# Reading a Binding Site: An Antibody Fv Against Rpo4

The target is Rpo4 from Thermoprotei, a subunit of DNA-directed RNA polymerase that pairs with Rpo7 to form the enzyme's stalk. The sequence used here may be one domain of it.

Target sequence: MSYEILEFHDVPAPIAKKLLEEFVSQISQRERIPDIIQSMLEYTKTISKCDSEKAEQLYTELKKMNLKEITIAMIINIRPKIVDELRTLLIFEDRIPDEEVLKEIIDLLDKYCPLET

The site is mostly helical. It mixes acidic side chains (E22, E56, E61, E69, E104), lysines (K18, K63, K64, K111) and a greasy patch around F8, V11, I15, L19 and Y59. The binder is an antibody Fv, with heavy chain HC and light chain LC.

Starting design: VH: DVQLQESGPSLVKPSQTLSLTCSVTGDSDSVPSWSWIRKFPGNRLEYMGYVSHSGKTYYNPSLKSRISITRDTSKNQYYLDLNSVTTEDTATYYCANGNLQYWGQGTLVTVSA VL: DIVLTQSPATLSVTPGNSVSLSCRASQSVSIELHWYQQKSHESPRLLIKYIAIRISGIPSRFRGRGRGTRFRLSINSVETEDFGMYFCQQLKGNLYTFGGGTKLEIK

Here is the predicted structure of the unmutated complex.
Amino acid sequence: MSYEILEFHDVPAPIAKKLLEEFVSQISQRERIPDIIQSMLEYTKTISKCDSEKAEQLYTELKKMNLKEITIAMIINIRPKIVDELRTLLIFEDRIPDEEVLKEIIDLLDKYCPLET
Amino acid sequence: DVQLQESGPSLVKPSQTLSLTCSVTGDSDSVPSWSWIRKFPGNRLEYMGYVSHSGKTYYNPSLKSRISITRDTSKNQYYLDLNSVTTEDTATYYCANGNLQYWGQGTLVTVSA
Amino acid sequence: DIVLTQSPATLSVTPGNSVSLSCRASQSVSIELHWYQQKSHESPRLLIKYIAIRISGIPSRFRGRGRGTRFRLSINSVETEDFGMYFCQQLKGNLYTFGGGTKLEIK
Repeated sequence: MSYEILEFHDVPAPIAKKLLEEFVSQISQRERIPDIIQSMLEYTKTISKCDSEKAEQLYTELKKMNLKEITIAMIINIRPKIVDELRTLLIFEDRIPDEEVLKEIIDLLDKYCPLET
Repeated sequence: DVQLQESGPSLVKPSQTLSLTCSVTGDSDSVPSWSWIRKFPGNRLEYMGYVSHSGKTYYNPSLKSRISITRDTSKNQYYLDLNSVTTEDTATYYCANGNLQYWGQGTLVTVSA
Repeated sequence: DIVLTQSPATLSVTPGNSVSLSCRASQSVSIELHWYQQKSHESPRLLIKYIAIRISGIPSRFRGRGRGTRFRLSINSVETEDFGMYFCQQLKGNLYTFGGGTKLEIK
């Protein structure tokens, strides 16, 4: 039985984790989980900083800001704390958003991916 | 858990403004934006636009000159105004959250002389 | 604009048999491909998000798969409660679009 594996280059870790979990749930008990899939599952669990459902909502809102998917994935995975950190994640963007937009992104992160206290 | 309910007239005359209200109950703080969608006779769905919690809007270009989406956060209500309606605007209108996970029950609006 | 083309428009099936519904995008769509079910007189219900992730409470007989421009929703052993309309939906930027739908009906 062949299986289809989604590309994860542009997928935030909390969402990639759920996709991997769904894939694993579909494997029959007679098939063992491939080592690469187990490694990817462990990796996405380790680096996730955000609740999966909140990350999904954040992903949608960031897409509405016309950011490239790789940029969105970096933002959610790294979870920048301030505008200056966020700027370092924009290397793939054709245009750097205005500072007002960057502050809005930080505000969205603060709301949907809060830092632990 | 969020619940949405559309309300407004079921019949509107051509050239008038269709005005609908979406009332939201439940955990509204968990939702960053609110959308309007409509379903035409024949089962075609059309995304109309959204308003964010910060008040920013997006409108489908096909509706841009006729549509307005506004909000009253003190009432947890979101409003759709569609100007200059024709019989082609007859549809079931839904409100939904920004990632389209939670939908209202829908309200049929008929545009007829 | 991204156009989603669903086929077939109508699919007649005897309960117990399996079906596969097709959704083809005019341009590559990353993970923002979702499936909705709408039964008569009901609102659309999200079934599958992000190509393959079943919403809580959706039976395992529903499976989503695909990538790029070609996506499928499979329903193994169709039950009478499964009849209705199925829509795929995508988001690229602010551009939400839906497919034209597939009507699943009893044979």

Binder residues are numbered sequentially along each chain, not by an antibody scheme. Every structure and every verdict on binding below is a computed prediction; nothing was measured. Each trial changes the running best, the design that leads so far.

## 1. HC S33R + LC L91F + LC Y96W

Problem. HC S33, in CDR-H1, hydrogen-bonds to E61 and K64 of the target. In CDR-L3, LC L91 makes a backbone hydrogen bond to K63, and LC Y96 packs against K64. What do three larger side chains do here?

Solution. The trio is computed to be strongly unfavorable, and the running best stays. The model settles on no reliable pose, so no new contacts can be read. Crowding is a plausible cause.

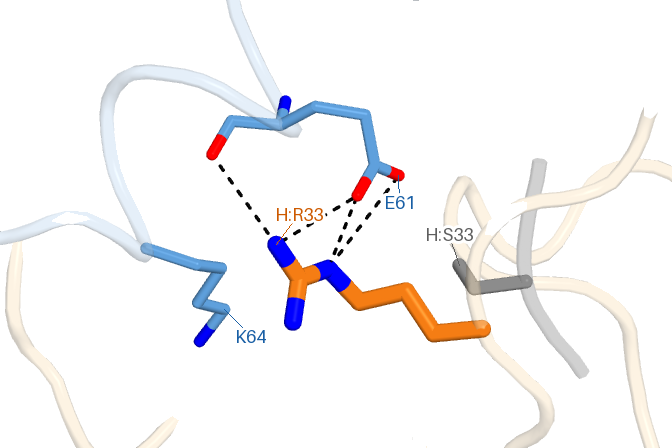
Close-up of HC S33R near target residues E61 and K64, with the old side chain in gray, the new one in orange and the target in blue. Throughout, dashed lines are the polar contacts of just the one model drawn; the description keeps to bonds found in a majority of the models.

## 2. HC K56Y + LC Y50S + LC R54N

Problem. HC K56 (CDR-H2) forms a salt bridge with E104. In CDR-L2, LC Y50 packs against I15, E56 and Y59, while LC R54 pairs with E22. Can neutral or smaller side chains take over?

Solution. Predicted affinity is much lower, and the running best is kept. Again the pose is too uncertain to give contacts. Losing the positive charge opposite E104 and the ring at LC 50 may both contribute.

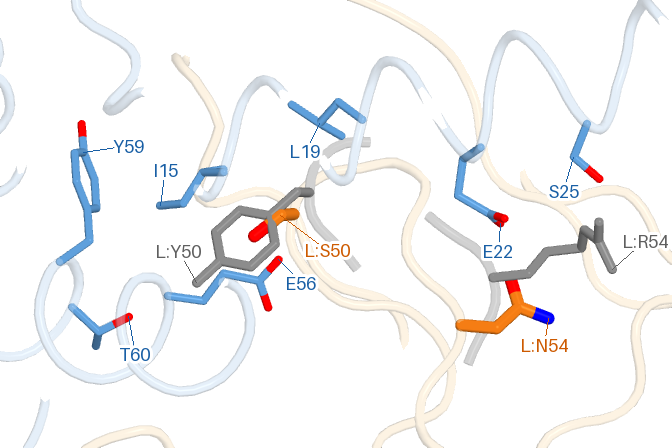
Close-up of LC Y50S and LC R54N with target residues I15, L19, E22, S25, E56, Y59 and T60.

## 3. HC P32Q + HC H53L + LC G93N

Problem. HC P32 (CDR-H1) rests on E61 and Y112. HC H53 (CDR-H2) only grazes K111, and LC G93 (CDR-L3) only grazes K63, K64 and N66. Does it help to alter one real contact and two marginal ones?

Solution. By the model, this version is far less likely to bind, so it is dropped. Yet Q32 still packs against E61 and gains a hydrogen bond to K111. L53 has no lasting contact, and N93 touches N66 slightly. These contacts do not explain so large a drop.

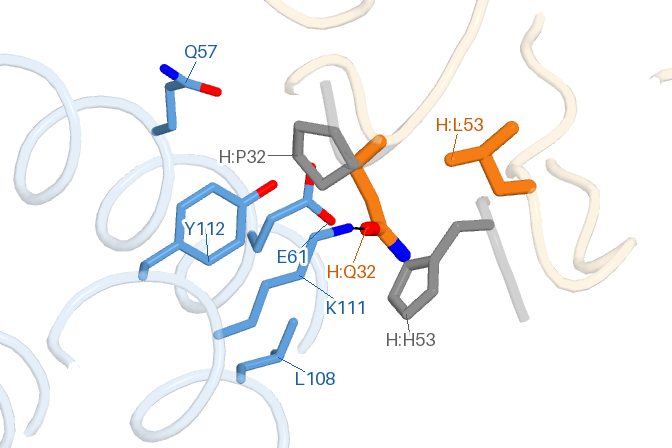
Close-up of HC P32Q and HC H53L with target residues Q57, E61, L108, K111 and Y112.

## 4. HC K56R

Problem. HC K56 packs against E104 and forms a salt bridge with it. Is arginine, also positive but larger, any different?

Solution. This single replacement is computed to be favorable and becomes the running best. R56 keeps the salt bridge with E104 and now packs against M65, while HC D29 gains a backbone hydrogen bond to Y112. Arginine's larger charged group probably lets it serve both neighbors.

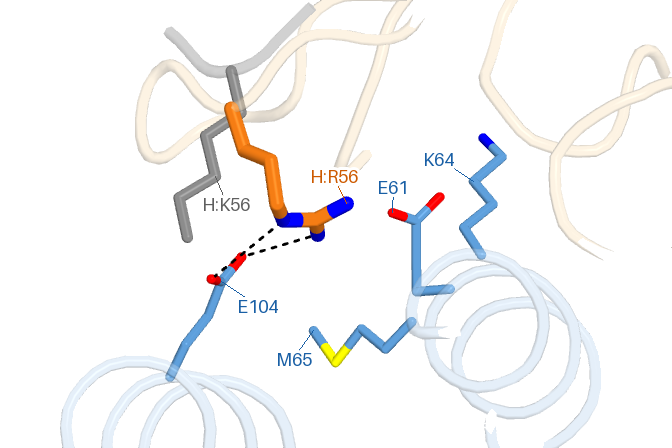
Close-up of HC K56R with target residues E61, K64, M65 and E104.

## 5. LC S30N

Problem. LC S30, in CDR-L1, hydrogen-bonds to E69. Would the longer, still polar asparagine do more?

Solution. Predicted affinity is essentially unchanged, and the running best stays, with serine at LC 30. N30 loses the hydrogen bond and makes only slight contact with D10, Y59 and E69, while LC E32 gains a salt bridge with K63. The loss and the gain may offset each other.

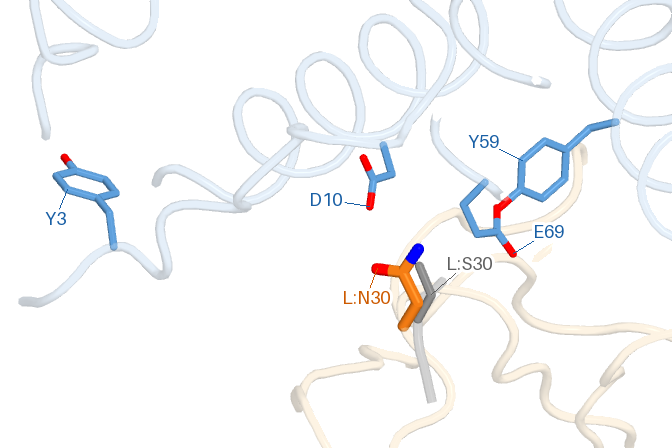
Close-up of LC S30N with target residues Y3, D10, Y59 and E69.

## 6. HC P32G + LC S30N + LC Y50F

Problem. The asparagine returns, now in company. HC P32 packs against E61 and Y112, LC S30 hydrogen-bonds to E69, and LC Y50 packs against I15, E56 and Y59. What does the combination do?

Solution. It is more likely to bind, by the model, and becomes the running best. G32 merely brushes E61 and L108. N30 hydrogen-bonds to E69 and to the backbone of H9, and F50 keeps all of Y50's packing. Nearby, HC D27 forms a salt bridge with K111 and HC V31 packs against D107 and L108. Asparagine alone was neutral in the earlier background, so the gain probably needs its partners, but their shares cannot be separated.

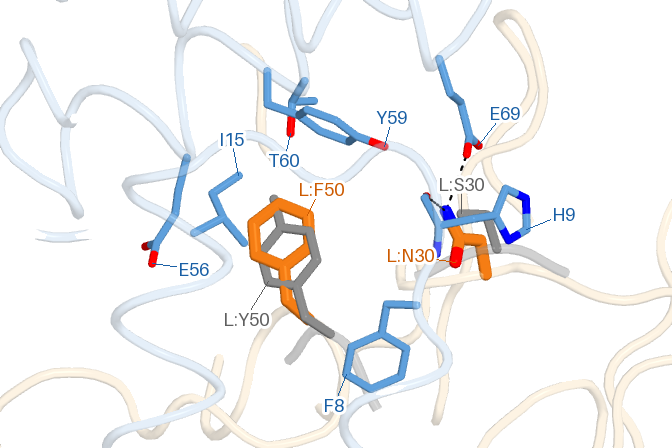
Close-up of LC Y50F and LC S30N with target residues F8, H9, I15, E56, Y59, T60 and E69.

## 7. LC R54Y

Problem. LC R54 (CDR-L2) holds a salt bridge with E22. Must this position be charged?

Solution. Apparently not: predicted affinity holds level, though the running best keeps arginine. Y54 packs against E22 instead. LC N30 loses its hydrogen bond to E69, while LC I31 gains packing against L19. Tyrosine's packing may make up for the missing charge.

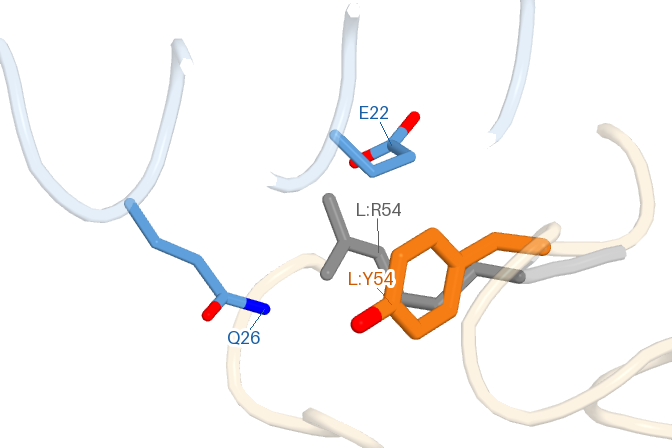
Close-up of LC R54Y with target residues E22 and Q26.

## 8. HC G98P + LC I31L + LC I53L

Problem. HC G98 (CDR-H3) makes a backbone hydrogen bond to K64. LC I31 (CDR-L1) packs against F8, V11 and Y59, and LC I53 (CDR-L2) against K18 and L19. Do these conservative-looking swaps matter?

Solution. They are computed to be unfavorable together, and the running best stands. P98 and L53 keep their contacts, but L31 loses F8. On the heavy chain, D27 loses its salt bridge with K111, V31 its backbone hydrogen bond to K111, and S52 its hydrogen bond to E104. Those lost polar contacts are a likely reason, though no single edit can be blamed.

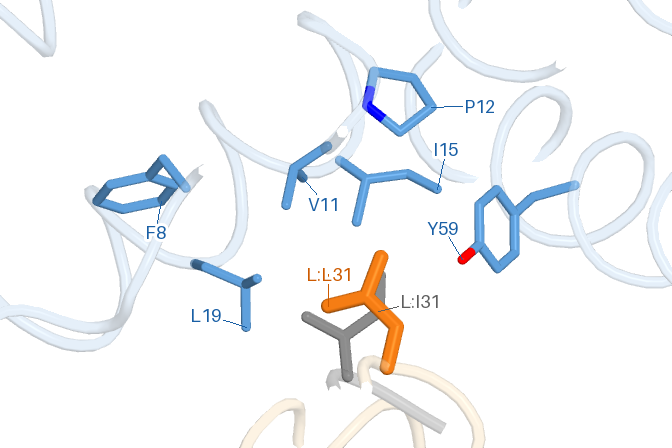
Close-up of LC I31L with target residues F8, V11, P12, I15, L19 and Y59.

## 9. HC S33Y + HC S54D + LC I53P

Problem. HC S33 hydrogen-bonds to E61 and K64, and HC S54 (CDR-H2) to E104. LC I53 packs against K18 and L19. What happens when a ring, a negative charge and a proline arrive?

Solution. Predicted affinity is much lower, and the trio is rejected. Y33 packs against E61 and K64 but loses the hydrogen bonds, while P53 keeps its packing. D54 sits close to E104, and two negative charges facing each other probably hurt.

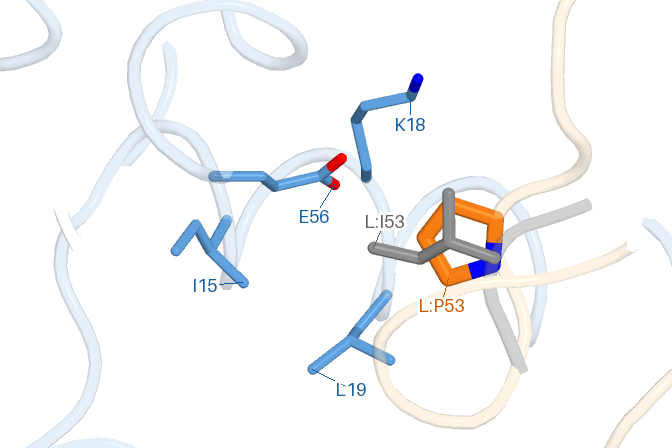
Close-up of LC I53P with target residues I15, K18, L19 and E56.

## 10. HC S33K + LC G93Y + LC Y96D

Problem. HC S33 still bonds to E61 and K64, LC G93 lightly touches K63 and K64, and LC Y96 both packs against K64 and hydrogen-bonds to it. Could new charges and a new ring improve this lysine-rich corner?

Solution. The model rates this far less likely to bind, and the running best is unchanged. No dependable pose emerges, so D96 cannot be shown to pair with K64. K33 and Y93 are much bulkier than the residues they replace, which may be the trouble.

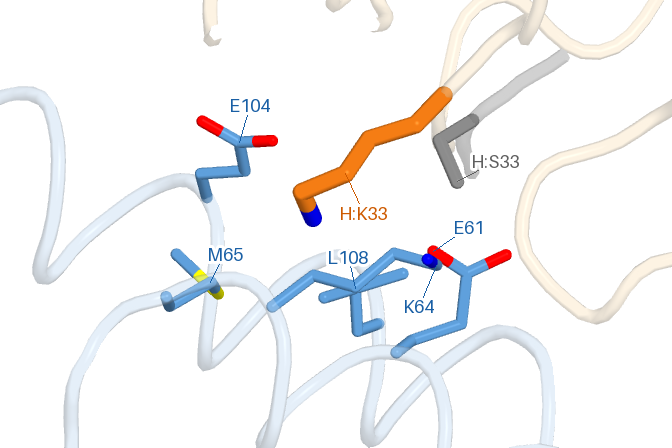
Close-up of HC S33K with target residues E61, K64, M65, E104 and L108.

## 11. HC G32R

Problem. HC G32 only skims E61 and L108. Does a long, positive side chain put the space to use?

Solution. Predicted affinity is lower, and glycine stays in the running best. R32 does pack against L108, K111 and Y112, but HC D27 and HC D29 both lose their salt bridges with K111. Placing one positive charge beside another likely disturbs that pairing.

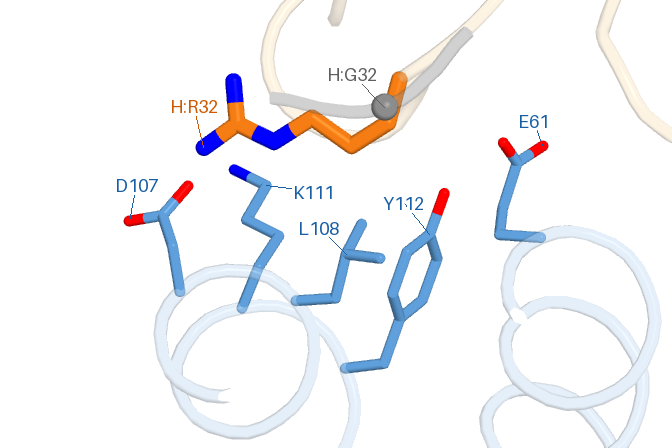
Close-up of HC G32R with target residues E61, D107, L108, K111 and Y112.

## 12. HC D29P + HC Y50D + HC R56Q

Problem. HC D29 (CDR-H1) forms a salt bridge with K111. In CDR-H2, HC Y50 packs against K64 and hydrogen-bonds to its backbone, and HC R56 pairs with E104. Can one new charge pay for two lost ones?

Solution. The set is computed to be unfavorable and is not carried forward. D50 does gain a salt bridge with K64, but P29 and Q56 have no lasting contact. The loss of R56's charge opposite E104 is a reasonable suspect.

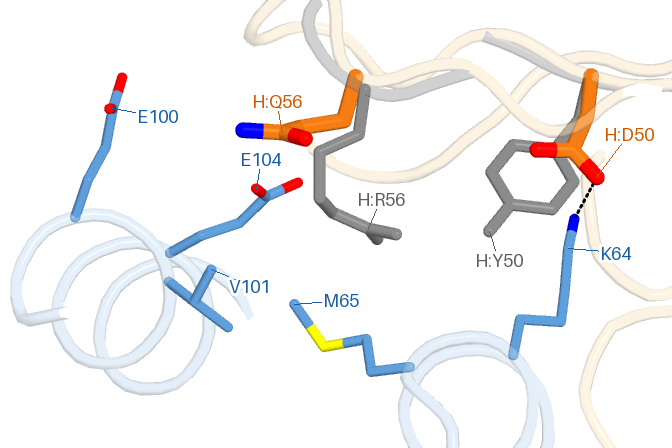
Close-up of HC R56Q and HC Y50D with target residues K64, M65, E100, V101 and E104.

## 13. HC V31T + HC R56K + LC F50I

Problem. HC V31 (CDR-H1) packs against D107, L108 and K111. HC R56 pairs with E104 and packs against M65, and LC F50 packs against I15, E56 and Y59. How much do these modest changes cost?

Solution. A great deal: predicted affinity is much lower, and the running best remains. T31 keeps every contact of V31. K56 loses E104 and M65, and I50 loses I15 and Y59, touching L19 and E56 instead. Loss of the aromatic ring beside Y59 may be part of the cause.

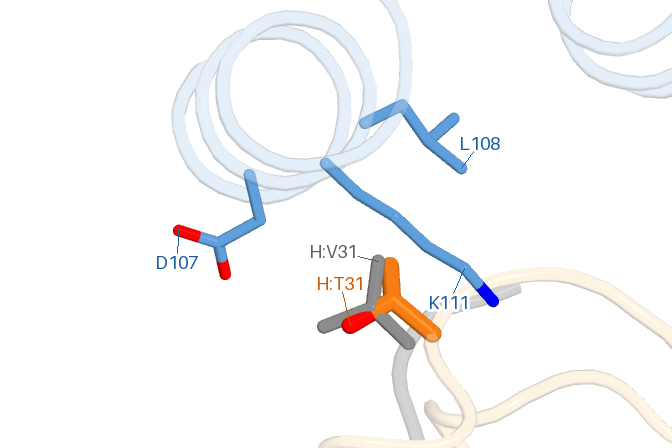
Close-up of HC V31T with target residues D107, L108 and K111.

## 14. HC D29Y + LC K49T + LC Y96H

Problem. HC D29 pairs with K111, framework residue LC K49 pairs with E56, and LC Y96 packs against K64 and hydrogen-bonds to it. Two salt bridges are at stake. Are they needed?

Solution. The trio is more likely to bind, by the model, and becomes the running best. Y29 packs against K111, T49 hydrogen-bonds to E56, and H96 repeats both of Y96's contacts. HC N99 and HC Q101 also reach Q57. HC D27 still pairs with K111, which may leave Y29 free to pack there. The credit cannot be divided.

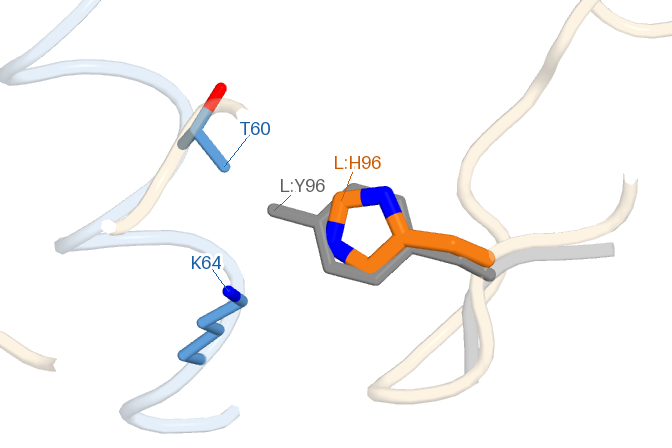
Close-up of LC Y96H with target residues T60 and K64.

## 15. LC N30H

Problem. LC N30 hydrogen-bonds to E69 and to the backbone of H9. Is histidine, polar but bulkier, a fair substitute?

Solution. It is computed to be unfavorable, so asparagine stays. H30 keeps E69 but shifts from H9 to E7, and LC I31 and LC I51 lose their packing against F8. The bulkier ring probably disturbs that greasy contact.

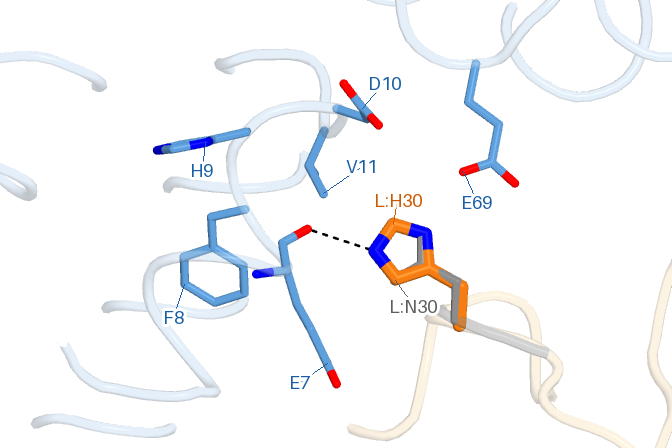
Close-up of LC N30H with target residues E7, F8, H9, D10, V11 and E69.

## The best design

The overall best is the design from trial 14. It differs from the start by HC D29Y + P32G + K56R and LC S30N + K49T + Y50F + Y96H, and its predicted affinity is far higher.

Final design: VH: DVQLQESGPSLVKPSQTLSLTCSVTGDSYSVGSWSWIRKFPGNRLEYMGYVSHSGRTYYNPSLKSRISITRDTSKNQYYLDLNSVTTEDTATYYCANGNLQYWGQGTLVTVSA VL: DIVLTQSPATLSVTPGNSVSLSCRASQSVNIELHWYQQKSHESPRLLITFIAIRISGIPSRFRGRGRGTRFRLSINSVETEDFGMYFCQQLKGNLHTFGGGTKLEIK

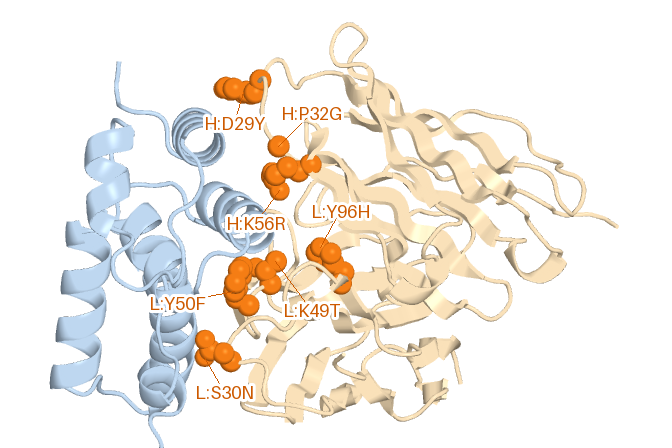
The whole final complex, with the target in pale blue, the binder in pale orange and the side chains that differ from the start as orange spheres.

## What this target wants from a binder

The predictions favor a positive side chain at HC 56, facing E104. Arginine beats lysine there in a direct comparison, and the sets that bring in tyrosine or glutamine both do worse. They also favor little bulk in CDR-H1 at HC 32, where arginine alone is harmful, and probably at HC 33, where every larger residue fails, though always in company. HC D27 then pairs with K111, and HC Y29 and HC V31 pack nearby.

On the light chain, an aromatic ring at LC 50 suits I15 and Y59; serine and isoleucine appear only in failing sets. Isoleucines at LC 31 and LC 53 cover the greasy patch, and the sets that change them do worse. Asparagine suits LC 30 better than histidine does. LC 54 is tolerant, since arginine and tyrosine come out level against E22. Histidine at LC 96 works against K64, at least alongside its partners.

What to avoid is a positive charge crowding K111 and, more tentatively, a negative one near E104. New contacts alone are no guarantee: HC G32R gains packing and still loses predicted affinity.